# Substitutions in a minibinder against a PrcB C-terminal domain-containing protein

The target is a PrcB C-terminal domain-containing protein from a Bacteroidota bacterium.

Target sequence: MYKAIIFFLILFAGCSGSREYGEVYFKSIASGSNAGFSEKYQTVIYSEKDFQKLWSDTYSNFSEKPPVPSVNFSNQMVVAVYFGFYSTGGASVKINGVSINDYDMKVDVLQTLPGKNCVTTDVITYPFDMVVIPKYTGKIVYNFVDKIKNCP

Starting binder: SDEEENKRDNKRKNRKLRRVSALFRLALKLKDGEIGGFPIRLHVSAPDDPEGFWVEVKSPADLERQYNEALKEFTELPEEIREKRERREAAAQ

Folding the sequences together gives this model.
């Protein structure tokens, strides 16, 4: 009964508009489909040195790397997610939500796959997304959700 | 009760976080050239706090100062609240 009350408050927050989670503004600073990470991977970057290394590794499959974006690591940080190997085009990964509950930061990650009716390229891809957010030194947890894209 | 105390604490936390997020968003928009002209005023509210609060930023330097202050206050929210919740969670095993 009391555990149901806790879940009931979560459901009411959904219905009553968000008493359970604090939303965090974030902005994508890079995304693409040819990252240098071939396995599922996620990381948080707290320093310029680590960011420059991540940037180099992310763009290792490119003949020319884009310039490293400016990030103020004294009060900001970067979150990056990598889908890993996918056998065709049409897949993507996107950070589509960041929130804090009880001082745990939750990063919602949407992985989109092409449905059976989609026309896809016959090329291996490595989707990724990077965002900048306010600096946060507490625990970070990831919530991965898959979505199948419908094509006409 | 513990649930009521947690709700009150969470509301205070979320209000501070909304201030952080609003100032962070402004800082990024300013860097990207999407806004200019000062002062900037905006109202920050949520369904659980419709009265909300105002943020007024008088210059780029003022924006940076307010953002750092807001981030510090959120990050350093009283240790007792965090420790209290952790003790309750441990005791509930």

All structures and outcomes here are computed predictions, not laboratory measurements.

## N10D

N10D is a large predicted loss for binding relative to the template, the best design so far. Asn10, in the binder's first helix, only grazes target Asp102, and the variant yields no reliable complex. Repulsion between neighboring carboxylates is a possible cause.

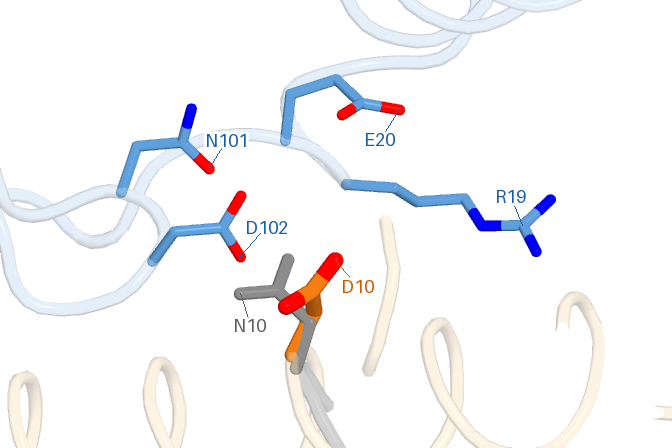
N10D overlaid on the template's pose near target Arg19 and Asp102, with the old side chain gray, the new one orange and target residues blue. Throughout, dashed lines are the polar contacts of just the one model drawn; the discussion ignores those that don't recur across predictions.

## L17F

One would expect the L17F variant to bind much more weakly than the template. Leu17, in helix 1, rests against target Gly22, Val24 and Ile100. Phenylalanine keeps these contacts and adds target Glu23, but the binder shifts and its Glu64 loses hydrogen bonds to target Asn72 and Asn75. The ring may be too bulky.

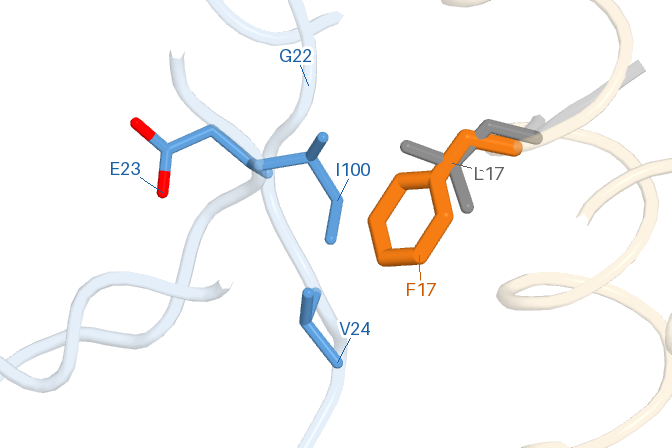
L17F beside target Gly22, Glu23, Val24 and Ile100, with the old binder overlaid on the new pose.

## L17T

Predicted affinity falls sharply following L17T. The shorter, more polar threonine retains only target Ile100, and the binder again moves and loses its Glu64 hydrogen bonds. With larger and smaller replacements both faring poorly, this site appears to suit leucine's size and shape.

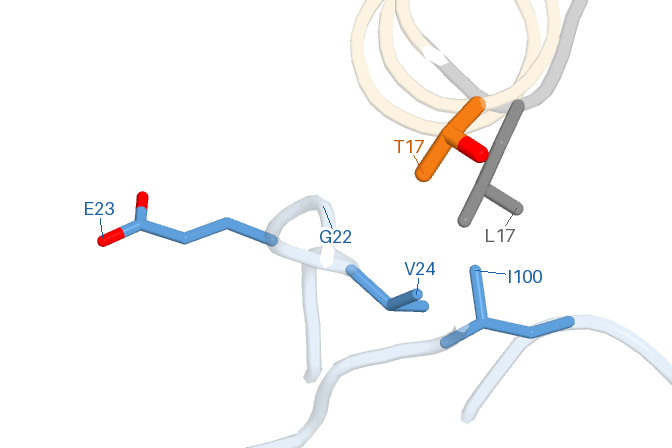
L17T with target Gly22, Glu23, Val24 and Ile100.

## F24E/D48Y

The binder with F24E/D48Y should bind far less avidly than the template. Phe24, in helix 1, nestles among target Tyr25, Gln76, Val132, Ile133 and Pro134, while the binder's loop residue Asp48 has no lasting contact. No dependable complex emerges. A charge in that largely nonpolar patch is the likelier cause, though the substitutions are not separated.

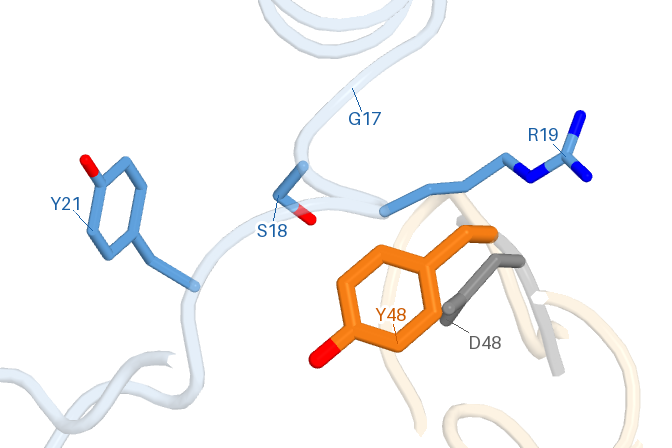
D48Y overlaid on the template's pose near target Arg19 and Tyr21.

## F24L

There is reason to expect that F24L makes binding much weaker. Leucine preserves hydrophobicity, yet the variant has no well-defined binding mode. The patch between target Tyr25 and Pro134 probably needs the broad, flat phenyl ring.

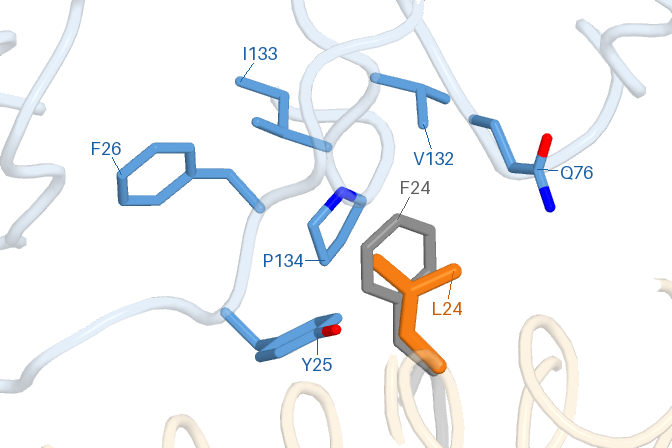
F24L overlaid on the template's pose among target Tyr25, Val132, Ile133 and Pro134.

## S21H

S21H is a large loss for predicted binding. Ser21, in helix 1, hydrogen-bonds to the backbone of target Tyr25, and with histidine the binder cannot be placed reliably. A rigid ring may not fit so close to the target's main chain.

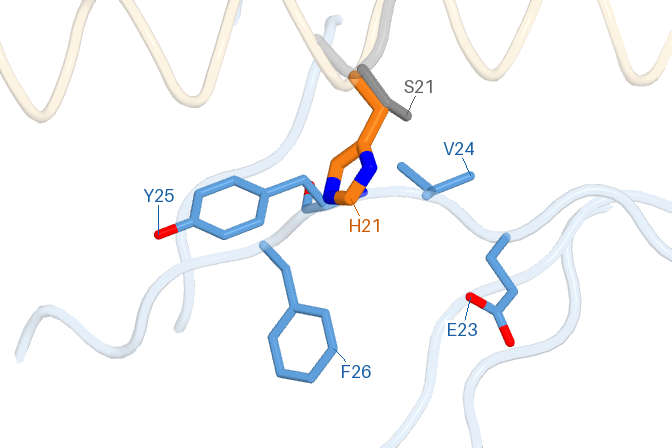
S21H overlaid on the template's pose beside target Val24 and Tyr25.

## E64A/E89N

One would expect E64A/E89N to bind far less tightly than the template. Both positions lie in helix 2, where Glu64 hydrogen-bonds to target Asn72 and Asn75 and Glu89 has no persistent partner. The resulting complex is uncertain. Alanine cannot form those side-chain bonds, which plausibly matters, but E89N may contribute too.

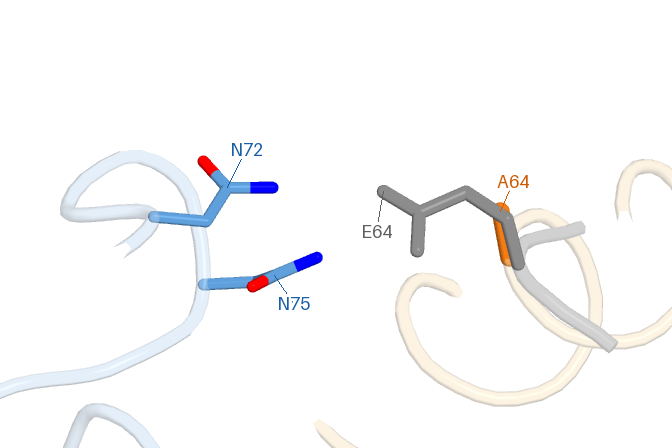
E64A overlaid on the template's pose near target Asn72 and Asn75.

## N68K/F74Y

Modelled affinity decreases following N68K/F74Y, both in helix 2. Lys68 gives up the hydrogen bond from Asn68 to target Asn75, while Tyr74, like Phe74, lies against target Ile100 and Tyr136. The binder shifts, gaining contacts through Lys13 and Ser21 but loosening the hydrophobic packing of Leu17, Val20 and Leu28. Either substitution could be responsible.

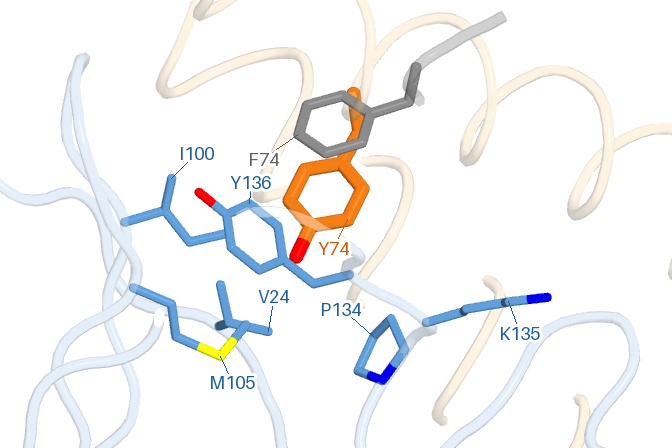
F74Y with target Ile100, Pro134 and Tyr136.

## K7M

The binder with K7M should bind much less avidly than the template. Lys7, in helix 1, has no stable contact with the target, yet methionine leaves the binder without a credible placement. The contacts do not explain this.

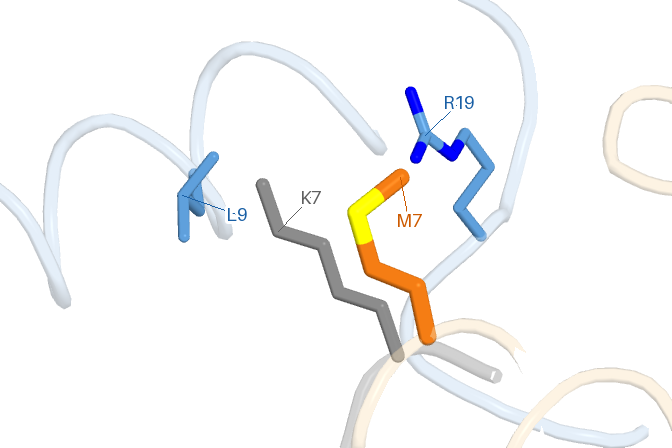
K7M overlaid on the template's pose with target Leu9 and Arg19.

## T75L

T75L is expected to make binding much weaker. Thr75, in helix 2, merely brushes target Thr137, and the variant gives no trustworthy complex. A larger nonpolar group may be unwelcome at this edge, but so slight a contact offers little explanation.

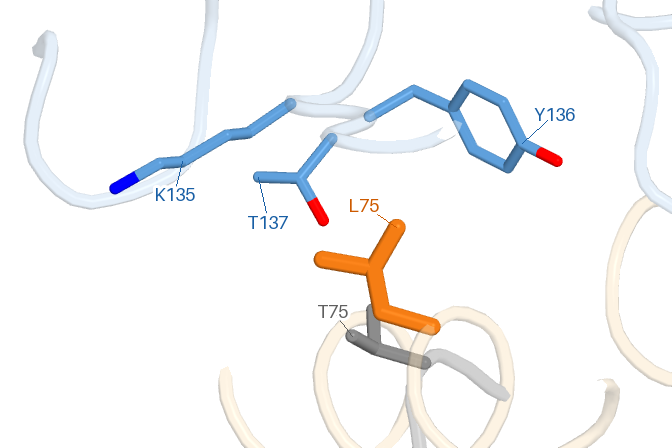
T75L overlaid on the template's pose near target Tyr136 and Thr137.

## R25E

R25E is a predicted gain for binding. In helix 1, both arginine and glutamate lean against target Tyr25, but the binder repositions and its Pro47 now meets target Tyr21. The benefit may come from this new seating or from the charge reversal. The variant becomes the template.

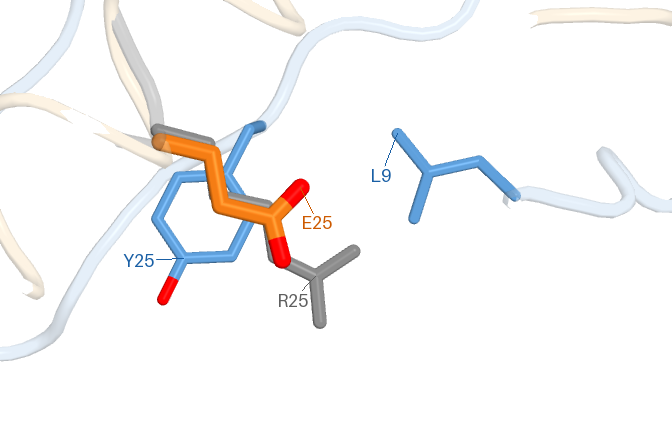
R25E with target Leu9 and Tyr25, the old binder overlaid on the new pose.

## D48E

One would expect D48E to bind about as tightly as the template. Asp48 now touches target Tyr21, and the longer glutamate loses that contact as the binder shifts. This loop contact seems dispensable, and the template stays unchanged.

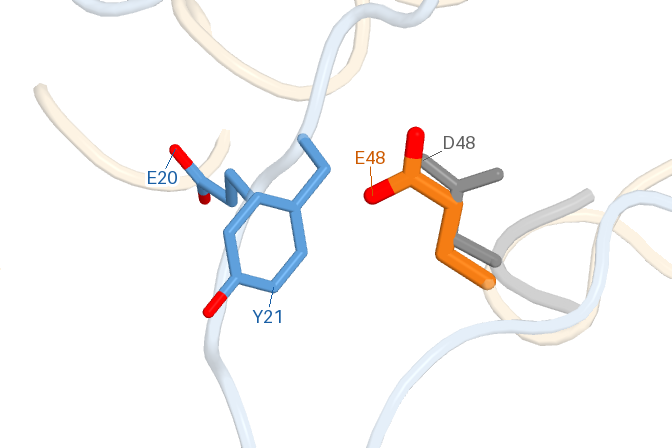
D48E near target Glu20 and Tyr21.

## F24Y/V44I

Computed affinity drops steeply following F24Y/V44I, and no convincing complex forms. Val44, in the binder's first strand, has no regular target contact, whereas Tyr24 brings a hydroxyl to the patch around target Val132 and Pro134. That hydroxyl may be hard to bury, although V44I could also disturb the binder's fold.

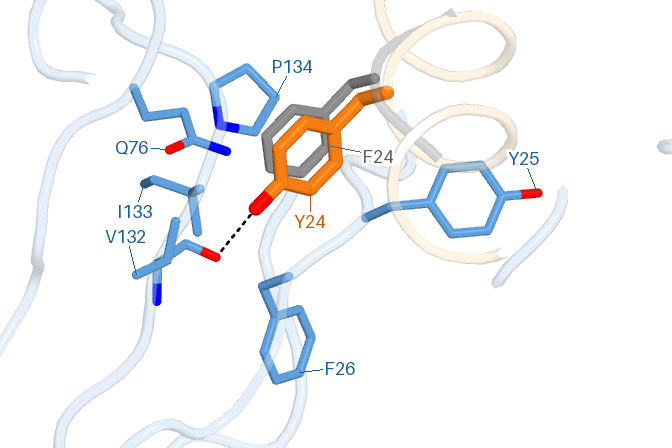
F24Y among target Tyr25, Gln76, Val132, Ile133 and Pro134.

## E25K/H43R

The binder with E25K/H43R should bind less avidly than the template. Lys25 still lies against target Tyr25, and strand position 43 remains in glancing contact around target Leu9. The binder moves, however, and Pro47 leaves target Tyr21. The result fits a preference for negative charge at position 25, but H43R also adds positive charge and could share responsibility.

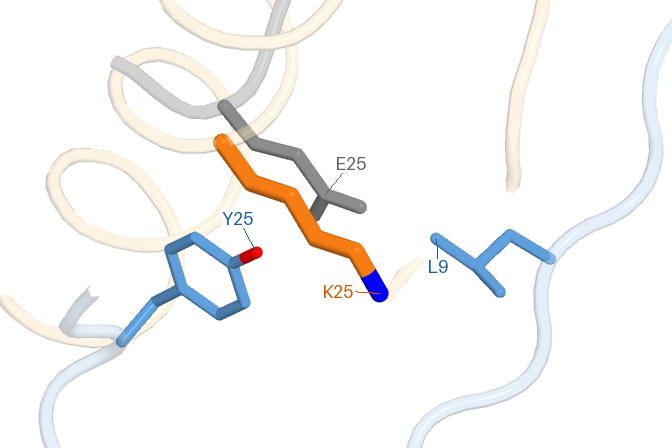
E25K with target Leu9 and Tyr25.

## S21N/E25R

There is reason to expect that S21N/E25R makes binding neither stronger nor weaker. Asn21 keeps the hydrogen bond to the backbone of target Tyr25, adds one to the backbone of target Glu23, and lies against target Val24 and Tyr25. Arg25 still touches that tyrosine.

As the binder shifts, its Arg85 forms a salt bridge with target Asp102 and its Arg82 meets target Tyr103, while Lys13 and Leu28 lose some packing. Since arginine at position 25 fared worse than glutamate earlier, Asn21 may be compensating, though it is never tried alone. The template is retained.

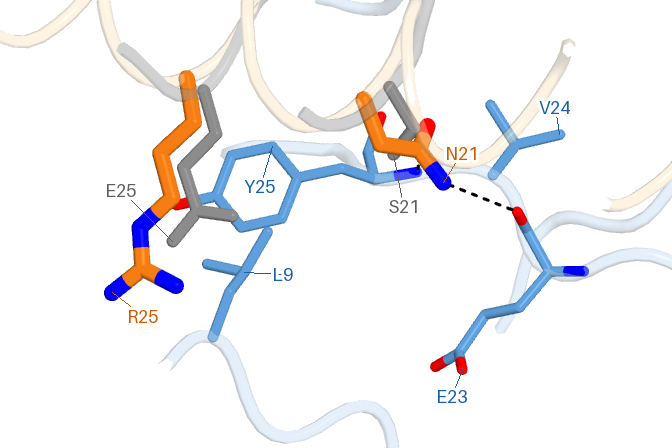
S21N/E25R with target Glu23, Val24 and Tyr25.

## D48E/P78N

D48E/P78N is a gain for predicted binding. Glu48 only skims target Tyr21. In helix 2, Asn78 preserves proline's contact with target Tyr103 and adds a hydrogen bond to target Tyr136, which proline's side chain cannot make. Because D48E alone is about neutral, P78N probably supplies the improvement.

The binder also resettles. Its Lys13 switches its hydrogen bond from the backbone of target Ile100 to that of Asp102, Asn14 bonds to target Tyr21, and Arg18 meets target Arg19, while Pro47 loses its contact. Both substitutions are carried forward.

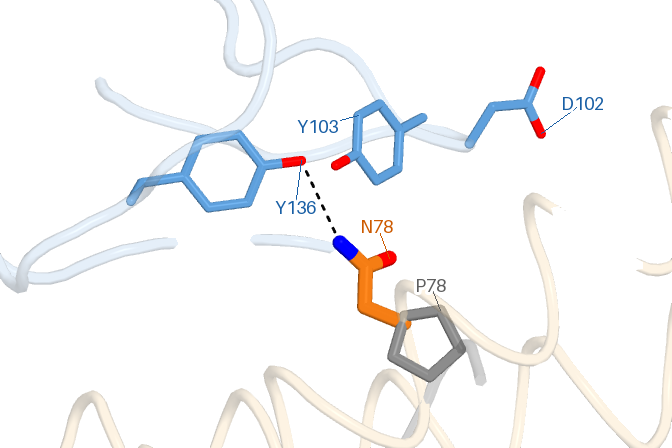
P78N with target Asp102, Tyr103 and Tyr136.

## The resulting design

The best design overall is R25E/D48E/P78N, which has a confidently modelled interface and is predicted to bind far better than the starting binder.

Final binder: SDEEENKRDNKRKNRKLRRVSALFELALKLKDGEIGGFPIRLHVSAPEDPEGFWVEVKSPADLERQYNEALKEFTELNEEIREKRERREAAAQ

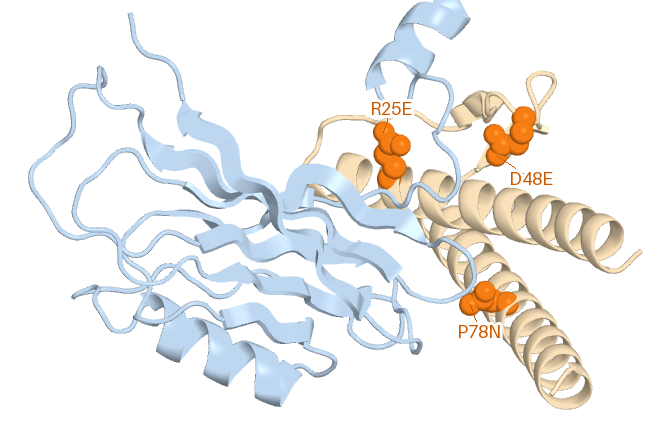
The final complex, with the target pale blue, the binder pale orange and side chains that differ from the start as orange spheres.

## What this target wants from a binder

The predictions favor a hydrophobic core on the binder's first helix, with Leu17 against target Val24 and Ile100, and Phe24 between target Tyr25 and Pro134. Val20 and Leu28 extend this surface, and Phe74 in helix 2 covers target Ile100 and Tyr136.

Around that core, they favor well-placed polar groups. Binder position 21 suits serine, and possibly asparagine, for bonding to the target backbone. Position 25 favors glutamate, which in the final complex forms a salt bridge with target Arg19. Asparagines at binder positions 68 and 78 hydrogen-bond to target Asn75 and Tyr136, respectively. Further salt bridges join binder Asp32 and Glu34 to target Lys27, and binder Arg85 to target Asp102.

The predictions argue against resizing Leu17, replacing Phe24, putting histidine at position 21 or adding an acid at position 10. Positions with little contact also call for caution, since K7M and T75L each sharply weaken predicted binding.